Biochemist: The target is a YlxR family protein from Mycoplasmatota, possibly one domain of it, and the binder is a nanobody of 113 residues. Both are numbered sequentially along the chains shown.
Target sequence: MKNEINYTRKCIATNQIVPINQLVRFDFVRSTNTVTLDLQKDKKGRGAYFIPATKNWELICKSRALNRTFKANISKETYEELFKQLQEVLHEQEK
Starting nanobody: EVQLVESGGGVVQPGGSLRLSCVASRIIDTNNFMAWYRQTPGNQRDWLATILGIDIIAYADSVKGRFTVSRDNAKNTVYLQMNSLRPEDTALYYCRDVTNNYWGQGTLVTVSS

Predicted starting complex, target first:
Amino acid sequence: MKNEINYTRKCIATNQIVPINQLVRFDFVRSTNTVTLDLQKDKKGRGAYFIPATKNWELICKSRALNRTFKANISKETYEELFKQLQEVLHEQEK
Amino acid sequence: EVQLVESGGGVVQPGGSLRLSCVASRIIDTNNFMAWYRQTPGNQRDWLATILGIDIIAYADSVKGRFTVSRDNAKNTVYLQMNSLRPEDTALYYCRDVTNNYWGQGTLVTVSS
Repeated sequence: MKNEINYTRKCIATNQIVPINQLVRFDFVRSTNTVTLDLQKDKKGRGAYFIPATKNWELICKSRALNRTFKANISKETYEELFKQLQEVLHEQEK
Repeated sequence: EVQLVESGGGVVQPGGSLRLSCVASRIIDTNNFMAWYRQTPGNQRDWLATILGIDIIAYADSVKGRFTVSRDNAKNTVYLQMNSLRPEDTALYYCRDVTNNYWGQGTLVTVSS
């Protein structure tokens, strides 16, 4: 039997609880205070999840939802870098 | 294994419109990156657009303003709406599940008078 199951998580933007296949994951490593985009959902840090939509990302930024979720000082520059990483993935298909 | 099937290609006059569809054999997760490409003979595939979730979209400059990507999760389908078509848009059009690296076989669009 596989250990891989389809489970649910809360979207930190909307507080909706939805299946994991509807969510994008960010990974937090406390020892380095680092947040990264985790597209494959295979990183080992603390997870935060959101339903991928523009309005949800705007809500996350305005409310500093990552700071609350991770109980950590996550800078405004980190939020900007995360969205830039997402945009880069969208455009990296170019070449 | 997911199979992707493009459809909606055909012959259209310059200035016309077409809507391409990409249907997956299994449900396309909304967190998967789905993209459209096109290819002319002897050239590399050109990226056109990528969609994540409902509305997180990027477009190549060459098609921005003329092409629109959307998806219908209930039908497990991603669309490419092509407007103001030009002869240089003539190509074989492919969809791709970027997250899992699956490609469709393509649908031919010919823009000719």
Where does the nanobody sit?

Structural biologist: On a mostly greasy surface with polar edges. Leu86, Val89 and Leu90 come from a target helix, with Val24, Leu39 and Pro52 nearby. Asn21 and Gln22 lie on one side, His91, Gln93 and Glu94 on another. The nanobody covers this with its three CDR loops and some framework. All of this is modelled, and every change in binding we discuss is a prediction, not a measurement.

Biochemist: The first step is N32Y + I56M + I57K + R96Y. In the starting design, Ile56 in CDR2 packs on the target's Pro52 and Ala53, and Arg96 in CDR3 hydrogen-bonds to Gln93. Asn32 in CDR1 and Ile57 in CDR2 hold nothing steadily. Is this set bad news for binding?

Structural biologist: No, the prediction is good news: the set ranks better and becomes the incumbent. The pose shifts. Tyr32 now packs on Gln22 and Pro52, and Met56 on Ala53 and Leu90, while Lys57 and Tyr96 only graze the target. The Arg96 hydrogen bond is gone. An aromatic ring at 32 plausibly helps by adding contact where Asn had none, but four substitutions share the credit.

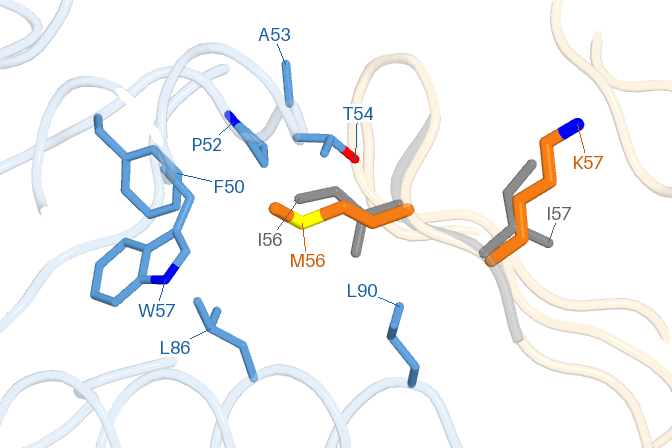
I56M and I57K near the target's Ala53 and Leu90, with the old side chains in gray, the new ones in orange and the target's residues in blue. Here and below, any dashes link polar atoms that lie close in one sampled model; the description keeps to bonds found in a majority of the models.

Biochemist: Next, F33S + T50F. Phe33 in CDR1 packs on Leu39 and Val89. Thr50 in CDR2 packs on Leu90 and hydrogen-bonds to its backbone. Does the model tighten or loosen the complex?

Structural biologist: It loosens it, so the incumbent stays. The binder's new Phe50 packs on Phe83, Leu86 and Leu90, but Ser33 merely brushes Leu39, and Tyr32 loses both Gln22 and Pro52. My inference is that a small, polar Ser cannot cover the greasy surface Phe33 covered, though the two substitutions can't be separated.

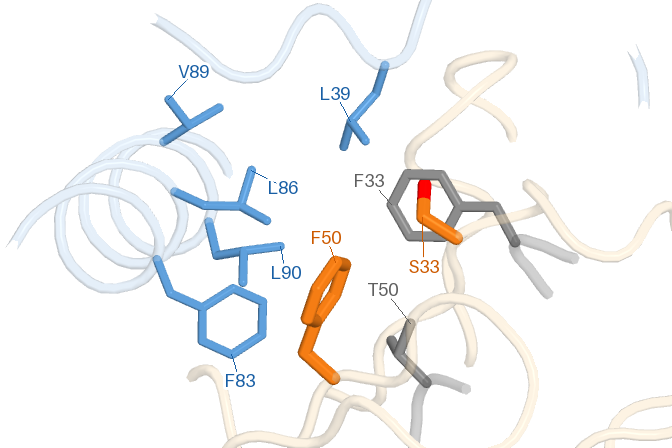
T50F and F33S beside the target's Leu39, Phe83, Val89 and Leu90.

Biochemist: Now Y32N + K57I. Tyr32 packs on Gln22 and Pro52, and Lys57 just touches Leu90. Where does this variant land relative to the incumbent?

Structural biologist: About on par by prediction, so it isn't carried forward. Asn32 packs on Gln22 and its side chain hydrogen-bonds to the backbone of Leu23; Ile57 still only touches Leu90. Perhaps the polar contact at 32 makes up for the lost ring, but the pose also shifts.

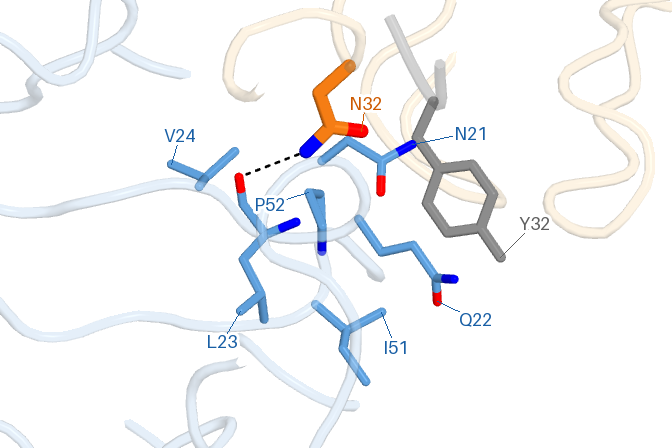
Y32N near the target's Gln22, Leu23 and Pro52.

Biochemist: D55M + A58T stays within CDR2. Asp55 hydrogen-bonds to both the side chain and the backbone of Thr54, and Ala58 packs on Leu90 and His91. What happens to the strength of the complex?

Structural biologist: It is predicted to weaken greatly, and the incumbent stands. The model offers no pose reliable enough to read new contacts from. Met cannot replace the hydrogen bonds of Asp55, which is a likely part of the loss, but A58T may contribute.

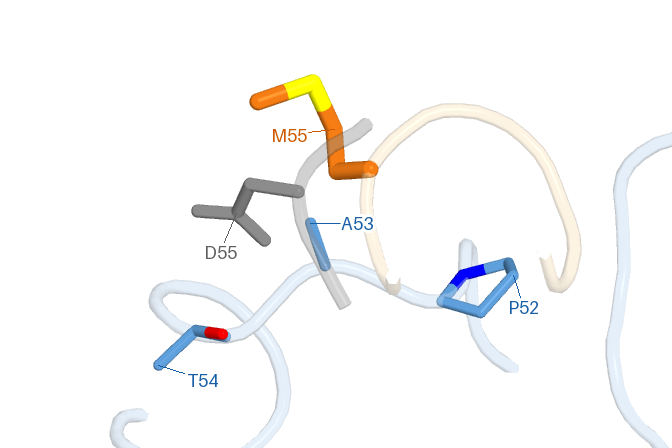
D55M facing the target's Thr54, with Pro52 and Ala53 alongside.

Biochemist: What is the expected outcome of F33Y + A58N? Phe33 packs on Leu39 and Val89, Ala58 on Leu90 and His91.

Structural biologist: Probably unchanged binding, so the incumbent remains. Tyr33 keeps both contacts and adds a hydrogen bond to the backbone of Val89. Asn58 stays on Leu90 and hydrogen-bonds to His91. Leu52, however, no longer packs on Leu90. The contacts don't settle why two added hydrogen bonds bring no predicted gain.

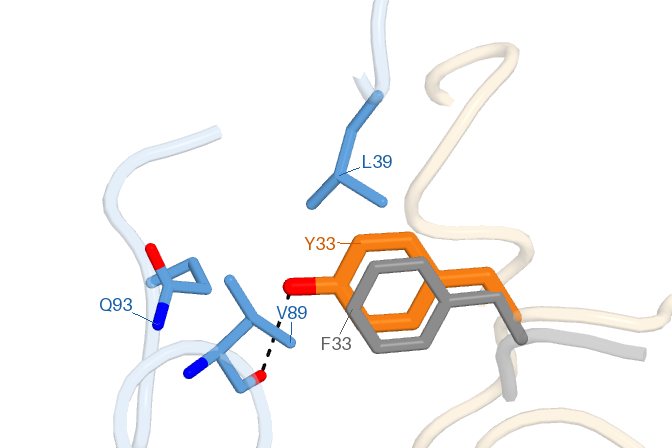
F33Y near the target's Leu39, Val89 and Gln93.

Biochemist: The same F33Y then comes with N100G. Phe33 has the contacts we just described, and Asn100 in CDR3 only skims the target's Met1 and Asn3. Good news or bad?

Structural biologist: Good news, according to the model: it ranks better, and Tyr33 and Gly100 enter the incumbent. Tyr33 packs on Val89 and hydrogen-bonds to its backbone, while Gly100 touches nothing steadily. The pose shifts, and Tyr32 gains backbone pairing with Asn21 and packing on Leu23 and Val24. That extra contact at 32 may explain the gain; which substitution brings it about is unclear.

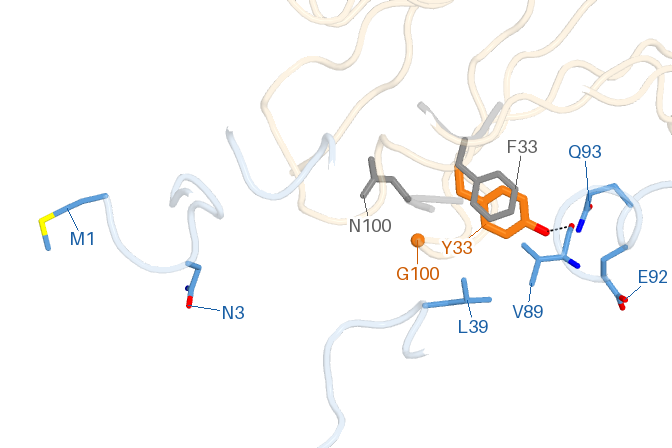
F33Y and N100G, with the target's Met1, Asn3, Leu39, Val89, Glu92 and Gln93.

Biochemist: Y33F + L52A takes position 33 back to Phe. Tyr33 has the Val89 contacts you describe, and Leu52 in CDR2 packs on Val89 too. Tighter or looser?

Structural biologist: Much looser in the model, so the incumbent holds. Phe33 packs on Val24, Leu39, Val89 and Leu90, yet Ala52 hardly reaches Pro52 and Leu90. Tyr32 also loses its backbone pairing with Asn21. Ala is probably too small to fill Leu52's place, although Y33F could share the blame.

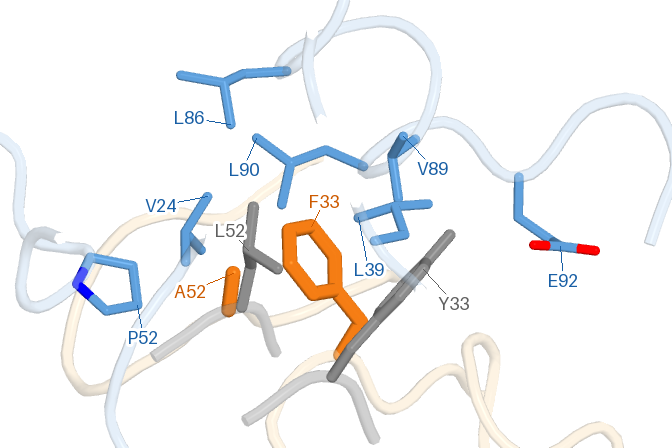
Y33F and L52A near the target's Leu39, Pro52, Val89 and Leu90.

Biochemist: A broader step: I28E + D29L + G53W + K57Y. In CDR1, Ile28 brushes Ile5 and Asn21, while Asp29 packs on Ile5 and Lys41 and hydrogen-bonds to Lys41 through its backbone. In CDR2, Gly53 lightly touches Pro52, and Lys57 Leu90. Does it land above or below the incumbent?

Structural biologist: Far below, by prediction, and it is dropped. There is no trustworthy pose, so the new contacts are unknown. A bulky Trp may not fit where Gly53 meets Pro52, but nothing here isolates one culprit among four.

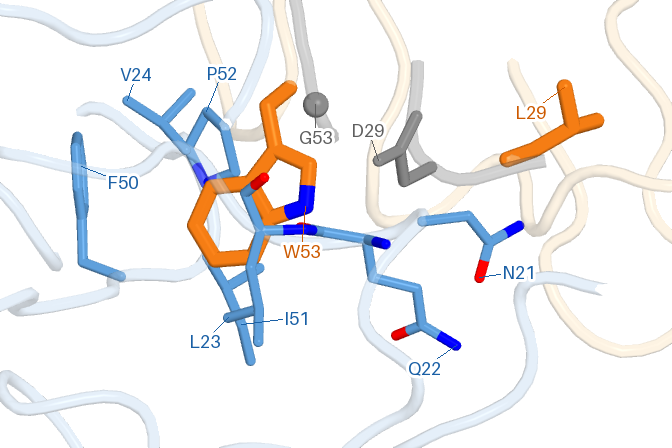
D29L and G53W laid onto the earlier design's pose, near the target's Asn21, Gln22 and Pro52.

Biochemist: Y32F + L52V looks gentler. Tyr32 pairs with Asn21 through its backbone, hydrogen-bonds through its side chain to the backbone of Leu39, and packs on Gln22, Leu23, Val24 and Leu39. Leu52 packs on Val89. What does this do to the strength?

Structural biologist: It weakens the modelled complex severely, and the incumbent stays. Again no dependable pose emerges. Phe lacks the hydroxyl needed for the side-chain bond to Leu39's backbone, which is one plausible cause; the shorter Val52 may be another.

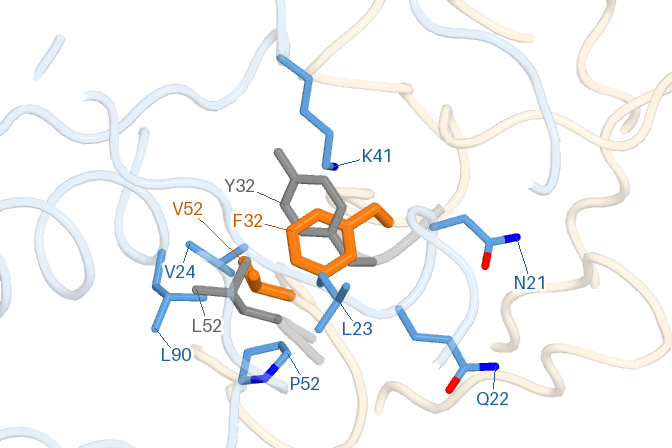
Y32F and L52V near the target's Asn21, Leu23, Val24 and Pro52.

Biochemist: What binding would you expect from Y33K + A58R? Tyr33 packs on Val89 and hydrogen-bonds to its backbone, and Ala58 packs on Leu90.

Structural biologist: Probably much diminished binding, so neither substitution is kept. The model cannot place this variant with confidence. Two positive charges next to greasy Val89 and Leu90 are a likely problem, though their separate effects are unknown.

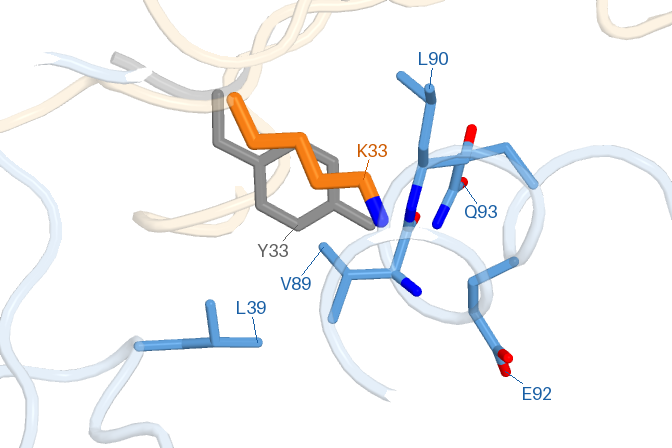
Y33K laid onto the earlier design's pose, near the target's Leu39, Val89, Leu90 and Glu92.

Biochemist: Consider I28T + L52I. Ile28 grazes Ile5 and Asn21, and Leu52 packs on Val89. Is that bad news?

Structural biologist: Neither bad nor good: predicted binding is about the same, and the incumbent is unchanged. Thr28 makes the same light contacts, and Ile52 packs on Pro52, Val89 and Leu90. Ile is as large and greasy as Leu, which probably explains why it serves here.

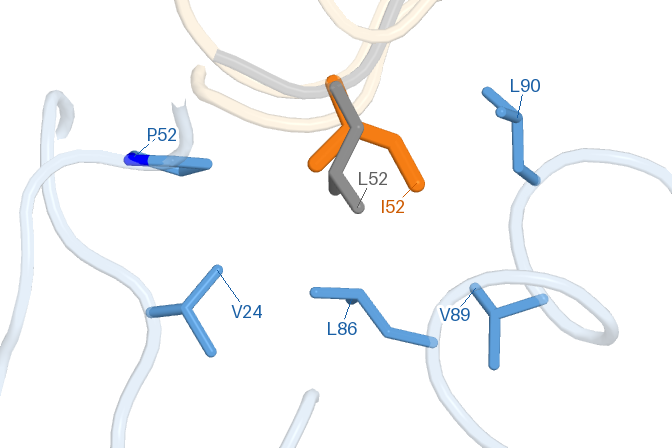
L52I near the target's Pro52, Val89 and Leu90.

Biochemist: D29S + T30I returns to CDR1. Asp29 packs on Ile5 and Lys41, with a backbone hydrogen bond to Lys41, and Thr30 skims Leu39. Does the complex tighten or loosen?

Structural biologist: It tightens in the model, and the pair joins the incumbent. Ser29 packs on Pro19, and its backbone hydrogen-bonds to Asn21 instead. Ile30 only touches Asn21 and Gln22. A small, uncharged Ser may suit Pro19 better than Asp, but the credit belongs to the pair.

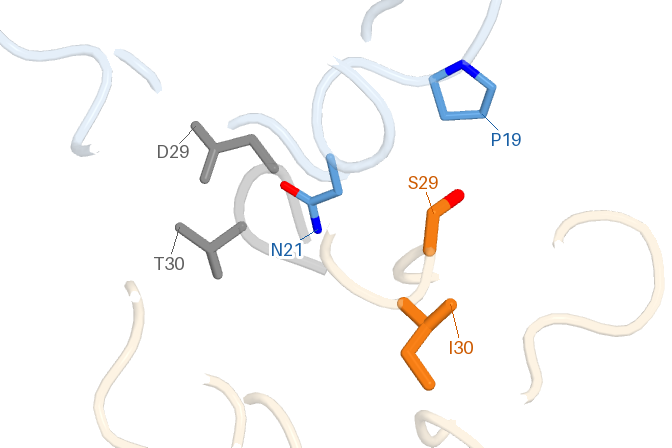
D29S and T30I near the target's Pro19 and Asn21, with the old binder laid onto the new pose.

Biochemist: Where does Y33N + A58D land? Tyr33 still packs on Val89 and bonds to its backbone, and Ala58 still packs on Leu90.

Structural biologist: Below the incumbent, by prediction, so it goes no further. Asn33 scarcely meets Val89. Asp58 packs on Leu90 and His91 and hydrogen-bonds to His91, but it also brings a negative charge close to Glu94. Lost contact at 33 and repulsion at 58 could each contribute.

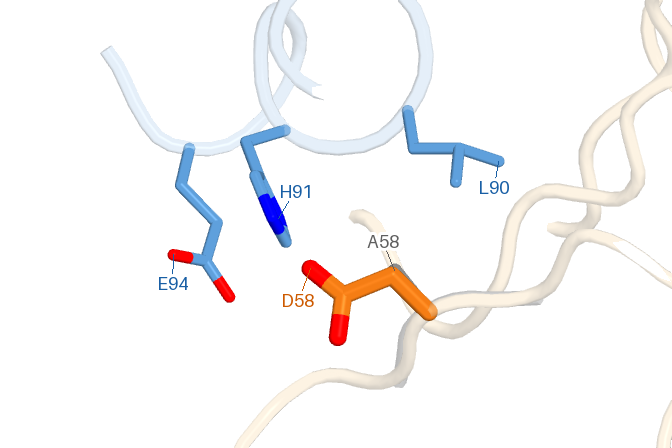
A58D near the target's Leu90, His91 and Glu94.

Biochemist: S29D + Y32N revisits two positions. Ser29 packs on Pro19 and has its backbone bond to Asn21. Tyr32 keeps its backbone pairing with Asn21 and its side-chain bond to Leu39's backbone, and packs on Gln22, Leu23, Val24 and Pro52. What happens to the strength?

Structural biologist: The prediction is a weaker complex, and the incumbent stays. Asp29 keeps the backbone bond but loses Pro19. Asn32 hydrogen-bonds to the backbone of Asn21 and Leu23, yet gives up Val24, Leu39 and Pro52. When Y32N came out level earlier, Tyr32 touched only Gln22 and Pro52, so there was probably less to lose. S29D may matter too.

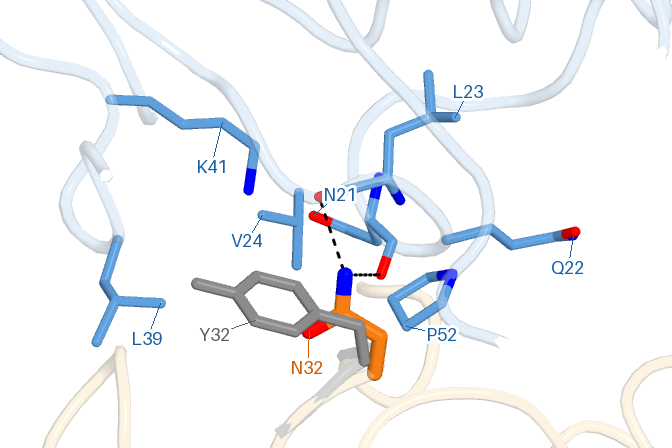
Y32N near the target's Asn21, Leu23, Val24, Leu39 and Pro52.

Biochemist: And the expected outcome of I30T + L52Y? Ile30 lightly touches Asn21 and Gln22, and Leu52 packs on Val89.

Structural biologist: Probably far weaker binding, so the incumbent is kept. Tyr52 actually packs on more: Val24, Leu39, Pro52 and Val89. But Tyr32 loses its backbone pairing with Asn21 and its packing on Leu23, and Ser29 loses Pro19. The larger ring may crowd CDR1, though I30T changes that loop as well.

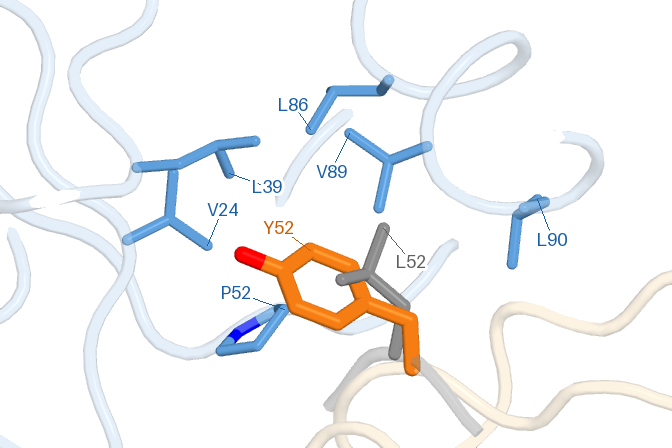
L52Y near the target's Val24, Leu39, Pro52 and Val89.

Biochemist: Take T50S + Y96L. Thr50 packs on Leu90, and Tyr96 just touches Gln93. Is this bad news for binding?

Structural biologist: Neither bad nor good; the model puts it level with the incumbent, which stays. Ser50 lightly touches Leu90 and Gln93, and Leu96 still only touches Gln93. Met56 loses Leu90, while Ala58 gains His91. Both old side chains made modest contacts, so there was probably little to lose.

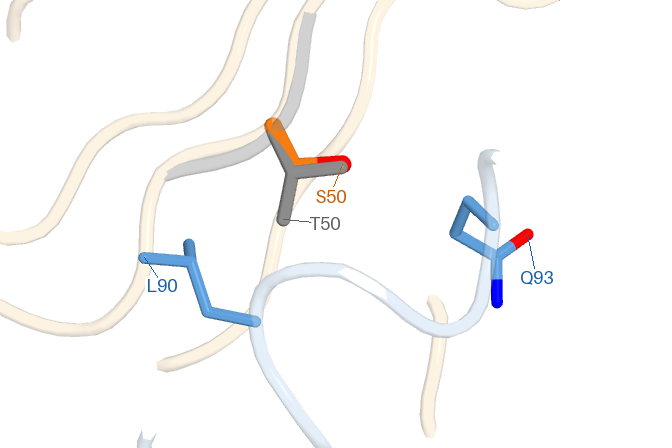
T50S near the target's Leu90 and Gln93.

Biochemist: Which design is best overall?

Structural biologist: The incumbent set by D29S + T30I, which also carries Tyr32, Tyr33, Met56, Lys57, Tyr96 and Gly100. It is predicted to bind far better than the starting design.
Best design: EVQLVESGGGVVQPGGSLRLSCVASRIISINYYMAWYRQTPGNQRDWLATILGIDMKAYADSVKGRFTVSRDNAKNTVYLQMNSLRPEDTALYYCYDVTGNYWGQGTLVTVSS

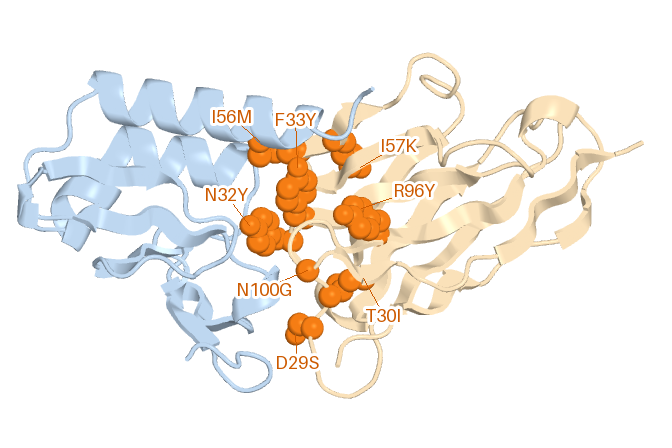
The whole final complex, with the target in pale blue, the binder in pale orange and the side chains that differ from the start as orange spheres.

Biochemist: So what does this target want from a binder?

Structural biologist: The predictions favor Tyr at 32, reaching Val24, Leu39 and Pro52 while its loop pairs with Asn21. Phe there fell far behind alongside L52V, and Asn gave one level result and one loss. At 33 they favor an aromatic side chain over Val89, with Tyr adding a hydrogen bond; Ser, Lys and Asn all appeared in losing pairs. Position 52 wants Leu or Ile: Ala, Val and Tyr each came with a large loss, always with a partner substitution.

Biochemist: And the polar and smaller positions?

Structural biologist: Keep Asp55 for Thr54, though only one paired step tests it. Small, uncharged Ser29 looks suited to Pro19. At 58, small Ala is the safe choice and Asn seems tolerated, but avoid Arg, and avoid an acid so near Glu94. Thr or Ser works at 50, while Phe was in a losing pair. Positions 28, 57 and 96 touch the target lightly and accept some changes, so they offer less to gain. Most of these substitutions were tested in company, so treat each lesson as a lead to test singly.